User: The target is the chaperone modulator CbpM from Alphaproteobacteria, and the binder is a small designed protein.
Target sequence: MMRADEIVKAITALRRSDLDTWLSEKLIFAQEWEGEPIFSAMECARIRLICMLRYELEIDPETLPVVLSLVDQLYQTRQRLLSLAAAVAAQDESVQAAVFASLGRECGSACKKDPVSGVIGV
Starting binder sequence: MSSDAFDKLTAEQFRRLWKRMRPKMKKLIEREGGEDSEAIQEFEELDERMKKAKSKEDIAEVISLMLELLLEVVL

Structure prediction before any mutation:
Amino acid sequence: MMRADEIVKAITALRRSDLDTWLSEKLIFAQEWEGEPIFSAMECARIRLICMLRYELEIDPETLPVVLSLVDQLYQTRQRLLSLAAAVAAQDESVQAAVFASLGRECGSACKKDPVSGVIGV
Amino acid sequence: MSSDAFDKLTAEQFRRLWKRMRPKMKKLIEREGGEDSEAIQEFEELDERMKKAKSKEDIAEVISLMLELLLEVVL
Repeated sequence: MMRADEIVKAITALRRSDLDTWLSEKLIFAQEWEGEPIFSAMECARIRLICMLRYELEIDPETLPVVLSLVDQLYQTRQRLLSLAAAVAAQDESVQAAVFASLGRECGSACKKDPVSGVIGV
Repeated sequence: MSSDAFDKLTAEQFRRLWKRMRPKMKKLIEREGGEDSEAIQEFEELDERMKKAKSKEDIAEVISLMLELLLEVVL
């Protein structure tokens, strides 16, 4: 967890007023510690992203929420994929084998012709 | 989450966003990752995908993947 003054110190281009604006616009979220905003590691990474978008890429304030929405959708899709993979990993080996055989069935036909390429497969 | 921001923009407006972002993204990736880096190769592949992207969803996907590349290189 990092305090707002620590993040502003760590990121040269970042001003405290910009950070406060993004909080008020709900582009970032903070927890409170003794009346001070504090940020998780994930929120610190998001603050660095916003700094890059605003200061390096010069994206205007009205476009910023759209860009952040695209990033959020990408992470949500990846999280769902990881959850599916975890659910498969929790199944019996027969179920896992059936899943991999189904994926490898298409690759397996090609793998008889190219046996090396089928090992890593799916 | 509301899709209002995504729905308000057309494919053409997303392409214009890409065109504004692209030169600055390339410069930043070159500075942080090096001009002949693997990150530059990934950038070039995404640029080619953008040229082939037709739907708003495809264009937005390329933009999202490019932003993730920038996060990996910069952060």
Nothing here has been measured in a laboratory; the structures and the effects on binding are all computed predictions. In the first round, Met25 on the binder's helix 2 changes. What's the likely effect of Met25 to Phe?

Advisor: Likely a loss in binding. In the starting design, which is the first reference, Met25 lies against the target's Leu57. With Phe25 the model settles on no reliable placement, so its new contacts can't be read. A plausible reason is that the rigid aromatic ring fits less easily beside Leu57 than the flexible Met chain. The reference keeps Met25.

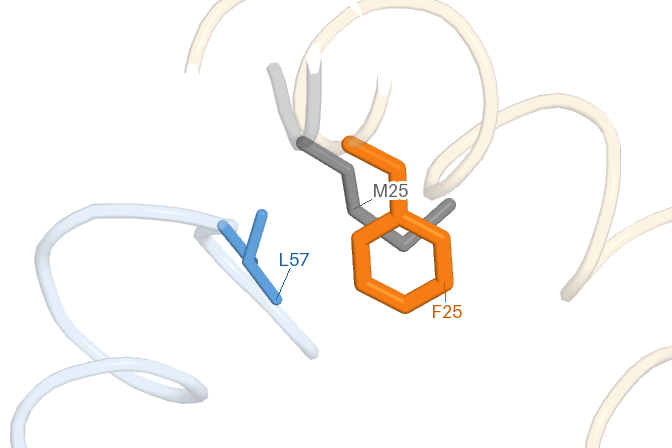
Close-up of the binder's Met25 to Phe, with the old side chain in gray, the new one in orange and the target's Leu57 in blue. The close-ups each come from a single predicted structure, whose polar contacts are dashed; the text counts only contacts that most of the models share.

User: Leu9 sits in a loop of the binder, just ahead of helix 2. Is Leu9 to Arg likely to be harmful to binding?

Advisor: Yes, likely harmful. Leu9 rests on the target's Val66, a greasy partner for a greasy side chain. Arg9 gets no trustworthy pose. The probable problem is its charge, which Val66 can't pair with. Leu9 stays.

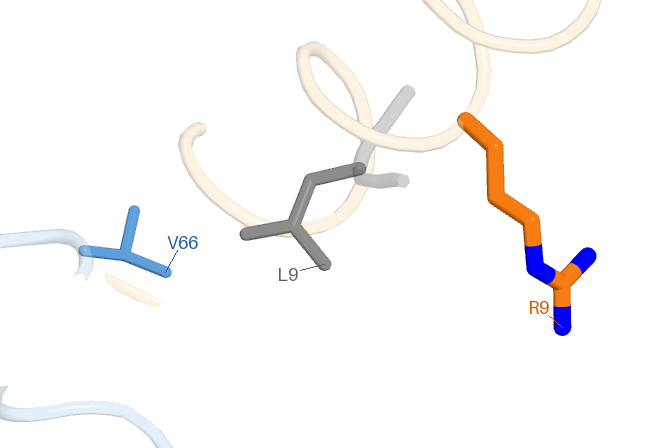
Close-up of the binder's Leu9 to Arg, with the variant laid onto the earlier design's pose and the target's Val66 drawn.

User: Next is Leu70 on helix 4. Is the mutation Leu70 to Trp bad news for the binding of the binder?

Advisor: Neither good nor bad, by prediction. Leu70 touches the target's Met52. Trp70 covers more, reaching the target's Leu49, Met52, Leu53 and Leu57. Other contacts shift, though: the binder's Leu71 loses the target's Leu49, and Ile63 loses the target's Leu70, while Arg20 gains a salt bridge to the target's Asp60. Perhaps the gains and losses roughly cancel. The reference is unchanged, with Leu70.

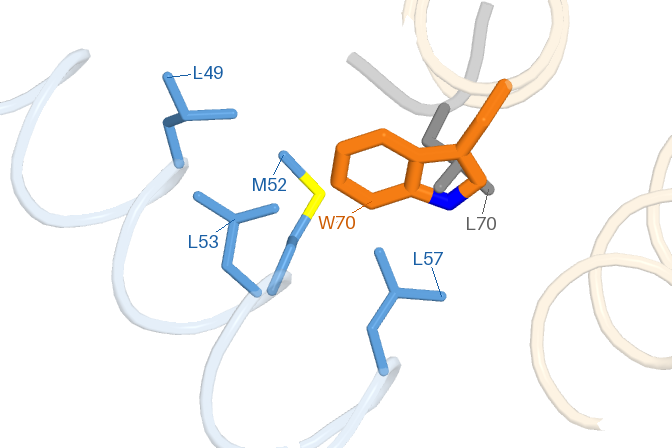
Close-up of the binder's Leu70 to Trp, with the target's Leu49, Met52, Leu53 and Leu57 drawn.

User: Back on helix 2, does Lys24 to Val raise, lower, or preserve binding to the target?

Advisor: It is predicted to lower it. Lys24 lies along the target's Leu57 and Glu58 and forms a salt bridge with Glu58. The model gives Val24 no dependable position. Val has no charge to offer Glu58, which probably accounts for the loss. Lys24 remains.

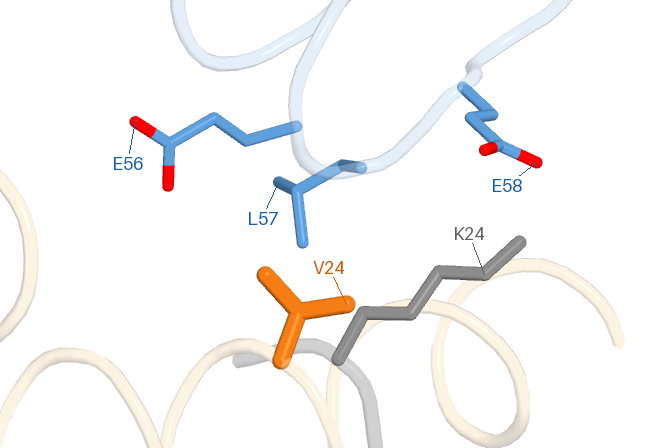
Close-up of the binder's Lys24 to Val, with the target's Glu56, Leu57 and Glu58 drawn.

User: Leu71 is the neighbor of Leu70 on helix 4. Is Leu71 to Ile an upgrade over the reference for binding?

Advisor: Yes, it's a large upgrade by prediction. The contacts don't explain the size of it. Leu71 touches the target's Leu49 and Tyr75, whereas Ile71 keeps only Leu49. Elsewhere, the binder's Leu28 gains the target's Leu57, but Lys24 loses its salt bridge to Glu58. What can be said is that a greasy side chain of the same size still suits this spot. Ile71 is carried forward, and this design becomes the reference.

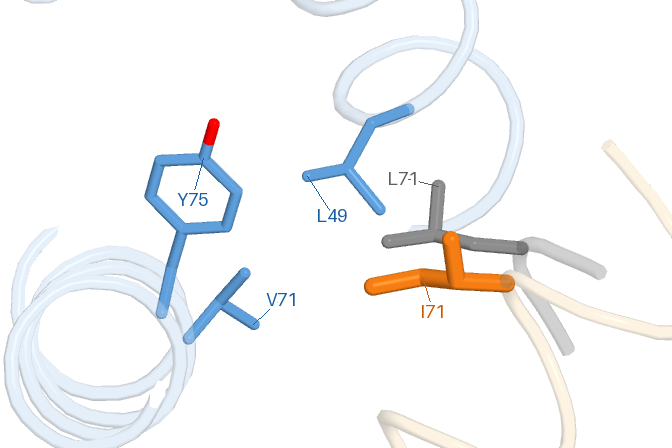
Close-up of the binder's Leu71 to Ile, with the target's Leu49, Val71 and Tyr75 drawn.

User: Two mutations now come together, Arg31 to Tyr near the end of helix 2 and Ile71 to Lys on helix 4. What's their likely effect?

Advisor: Likely a loss in binding. In the reference, Arg31 forms a salt bridge with the target's Glu56, and Tyr31 has no lasting contact with the target. Lys71 still touches the target's Leu49, as Ile71 does, but it brings a charge to a greasy neighbor. The salt bridge between the binder's Glu68 and the target's Arg78 also disappears. Either mutation could be responsible, and this round can't separate them. Neither is kept.

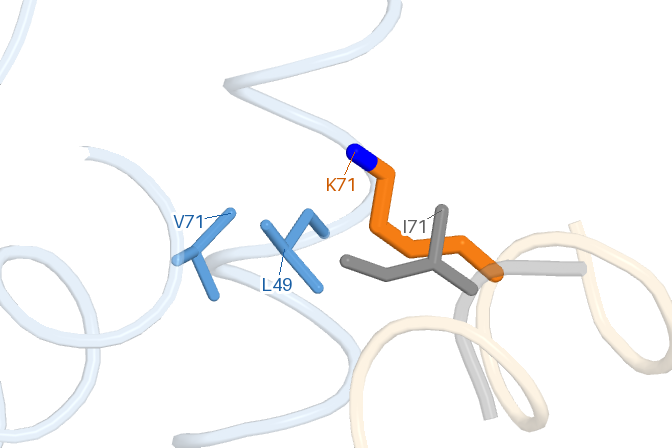
Close-up of the binder's Ile71 to Lys, with the target's Leu49 and Val71 drawn.

User: Ser2 is at the start of helix 1. Is Ser2 to Asn likely to be harmful to binding?

Advisor: No, likely neutral. Ser2 touches the target's Ser69. Asn2 gives that up for a marginal contact with the target's Gln73. Both side chains are small and polar, so one weak contact probably stands in for another. Ser2 stays in the reference.

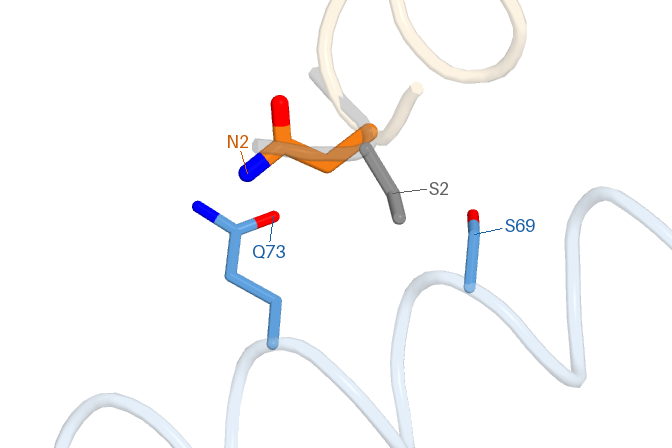
Close-up of the binder's Ser2 to Asn, with the target's Ser69 and Gln73 drawn.

User: Another pair: Arg49 to Glu on helix 3 and Leu70 to Tyr on helix 4. Are they bad news for the binding of the binder?

Advisor: Yes, very bad news by prediction. Arg49 has no stable contact with the target, while Leu70 touches the target's Met52. In the variant, neither Glu49 nor Tyr70 has a pose worth trusting. Tyr70 would put a polar hydroxyl among greasy residues, and Glu49 reverses a charge away from the interface. Which of them does the damage is unresolved. The reference keeps Arg49 and Leu70.

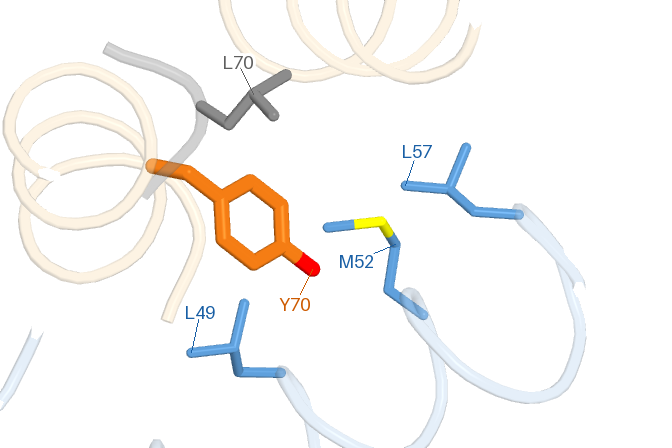
Close-up of the binder's Leu70 to Tyr, with the target's Leu49, Met52 and Leu57 drawn.

User: The loop position 9 comes up again, this time as Leu9 to Trp. Does it raise, lower, or preserve binding to the target?

Advisor: It is predicted to raise it. Leu9 touches only the target's Val66, while Trp9 covers both Val66 and Thr63. The likely benefit is a larger greasy surface, which Arg9 could not provide in the earlier round. Trp9 is carried forward alongside Ile71, giving a new reference.

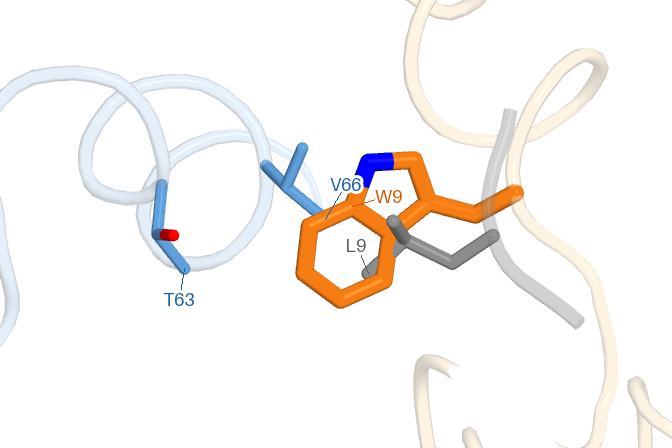
Close-up of the binder's Leu9 to Trp, with the target's Thr63 and Val66 drawn.

User: Close by, on helix 1, is Ala5 to Glu an upgrade over the reference for binding?

Advisor: No, it's expected to be a sideways move. Ala5 touches the target's Val66. Glu5 keeps that contact and adds the target's Pro65, but neither residue offers a charge to pair with Glu, which may be why the extra contact brings no predicted gain. Ala5 stays.

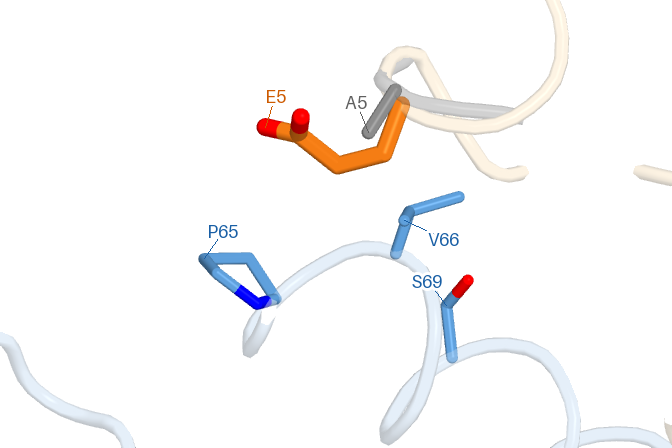
Close-up of the binder's Ala5 to Glu, with the target's Pro65, Val66 and Ser69 drawn.

User: On helix 4, what's the likely effect of Leu67 to Ala?

Advisor: Likely a large loss in binding. Leu67 sits against the target's Val67 and Val71. Ala67 loses Val67 and keeps only a faint touch on Val71. The short side chain probably leaves a gap where Leu filled the space between greasy residues. Leu67 is retained.

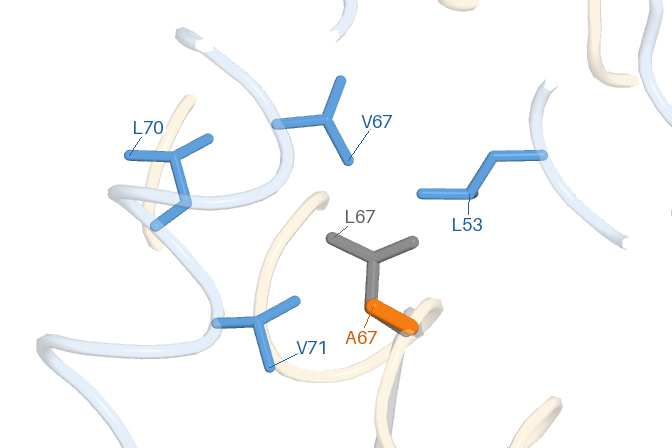
Close-up of the binder's Leu67 to Ala, with the target's Leu53, Val67, Leu70 and Val71 drawn.

User: Lys24 returns, now as Lys24 to Glu. Is that likely to be harmful to binding?

Advisor: Yes, likely harmful. In this reference Lys24 touches the target's Leu57 and Glu58, though without the salt bridge seen at the start. Glu24 keeps Leu57 and loses Glu58. Two negative charges should repel each other, and Val24 also did worse, so a positive charge seems to matter here. Lys24 stays.

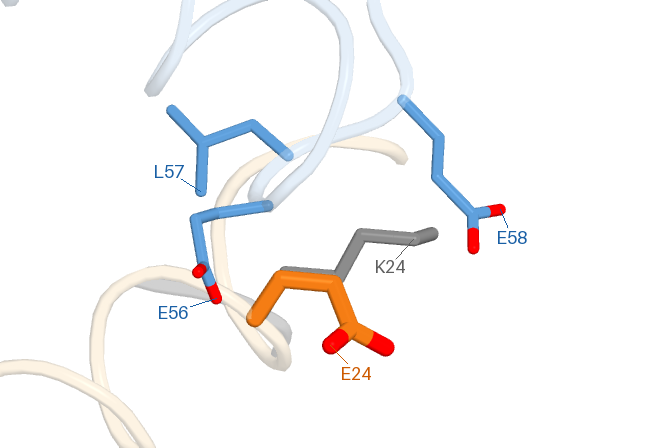
Close-up of the binder's Lys24 to Glu, with the target's Glu56, Leu57 and Glu58 drawn.

User: Two more mutations arrive together on helix 4, Met66 to Gln and Glu68 to Asp. Are they bad news for the binding of the binder?

Advisor: No, they're good news by prediction. Position 66 has no stable contact with the target before or after. At 68, Glu touches the target's Leu74 and forms a salt bridge with Arg78. Asp68 keeps both and adds the target's Tyr75, including a hydrogen bond. Lys24 also regains its salt bridge to the target's Glu58, though Leu67 loses the target's Val67. The new contacts at 68 are a reasonable explanation, but the two mutations were never tried apart, so the credit stays shared. Both are carried forward into a new reference.

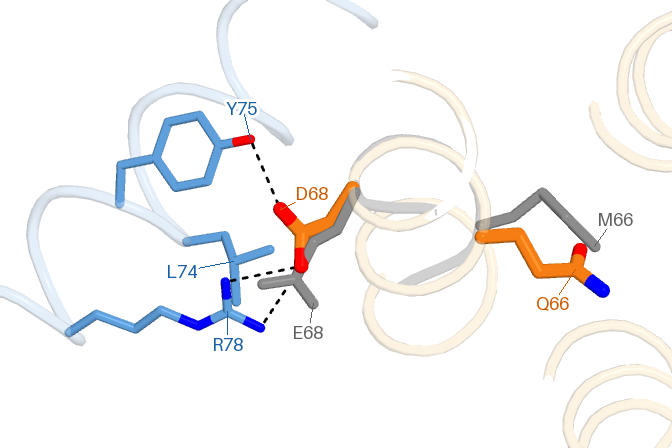
Close-up of the binder's Glu68 to Asp and Met66 to Gln, with the target's Leu74, Tyr75 and Arg78 drawn.

User: Does Met25 to Trp raise, lower, or preserve binding to the target?

Advisor: It is predicted to lower it. Met25 sits against the target's Leu57, and Trp25 only grazes it. Phe25 did worse too, so a bulky aromatic ring probably suits this spot poorly. Met25 stays.

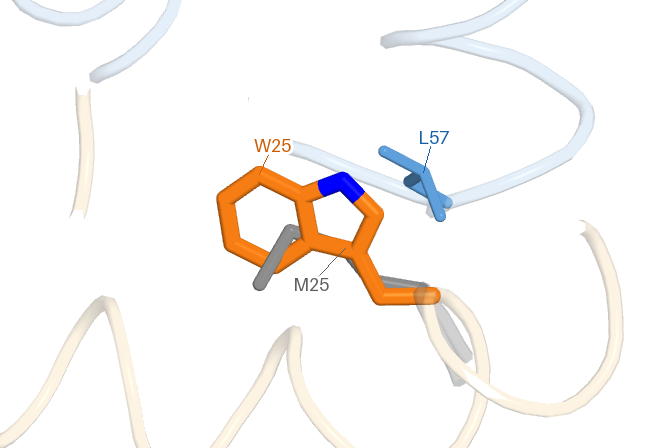
Close-up of the binder's Met25 to Trp, with the target's Leu57 drawn.

User: Consider Phe6 to Ile on helix 1 together with Gln41 to Lys on helix 3. Is the pair an upgrade over the reference for binding?

Advisor: No, it's a sideways move by prediction. Phe6 touches the target's Leu70. Ile6 keeps that contact and adds the target's Ser69. Position 41 has no stable contact with the target either way. Ile is still greasy, which may be enough at position 6. Neither mutation is kept.

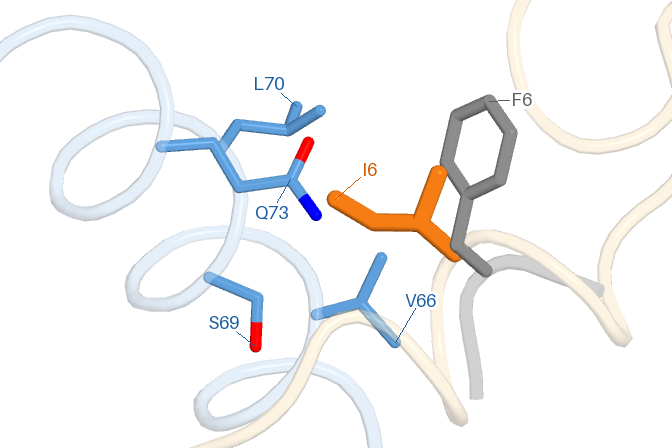
Close-up of the binder's Phe6 to Ile, with the target's Val66, Ser69, Leu70 and Gln73 drawn.

User: Gln41 to Lys also appears with Pro23 to Gly, on helix 2. What's the likely effect of that pair?

Advisor: Likely no real change. Neither position has a lasting contact with the target, before or after, so there is little at the interface for these mutations to alter. The reference keeps Pro23 and Gln41.

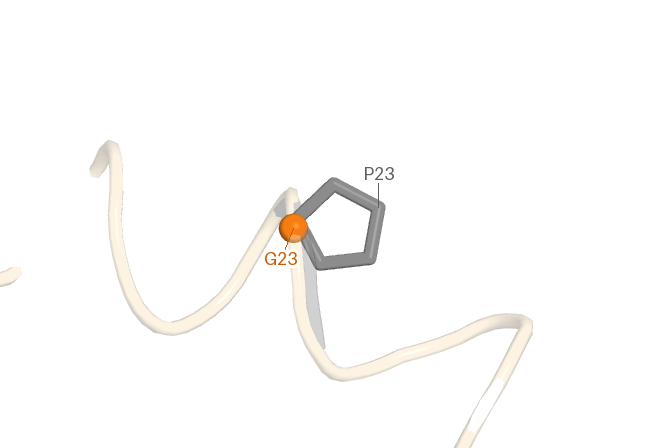
Close-up of the binder's Pro23 to Gly, with no target residue close enough to be drawn.

User: Which design is the best overall, then?

Advisor: It is the one carrying Leu9 to Trp, Met66 to Gln, Glu68 to Asp and Leu71 to Ile. It is predicted to be far better than the start.
Final binder sequence: MSSDAFDKWTAEQFRRLWKRMRPKMKKLIEREGGEDSEAIQEFEELDERMKKAKSKEDIAEVISLQLDLLIEVVL

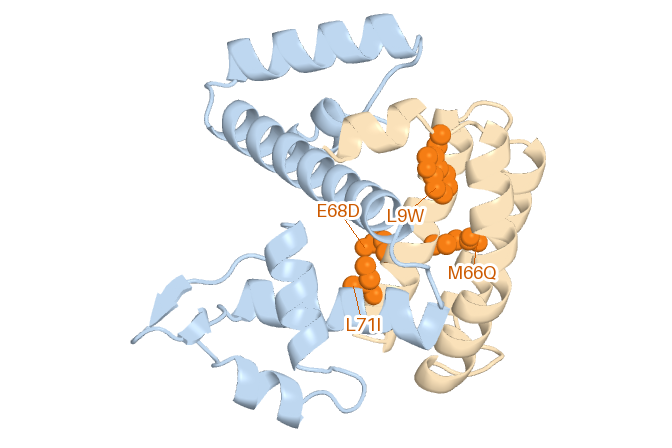
The whole final complex, with the target in pale blue, the binder in pale orange and the side chains that differ from the start as orange spheres.

User: What does this target want from a binder?

Advisor: The predictions favor a greasy face on helices 2 and 4 with charges placed at its edges. On helix 4, Leu67 should stay large, because cutting it to Ala is costly. Position 71 favors Ile over Leu, for reasons the contacts leave open, and Lys there is suspect, though it was only tried alongside the loss of Arg31. Position 70 accepts Leu or Trp; Tyr is doubtful, having failed only in company with Glu49.

On helix 2, Met25 suits the target's Leu57 better than Phe or Trp does. Lys24 should keep its positive charge near the target's Glu58, since both Val and Glu do worse. In the loop, position 9 wants a broad greasy side chain over the target's Thr63 and Val66: Trp is favored over Leu, and Arg is best avoided.

At position 68, an acid facing the target's Arg78 looks useful, and Asp may be better than Glu because it also reaches Tyr75, though Gln66 came with it. Positions 2, 5 and 6 at the edge tolerate the changes tried, so they seem less promising places to look for gains.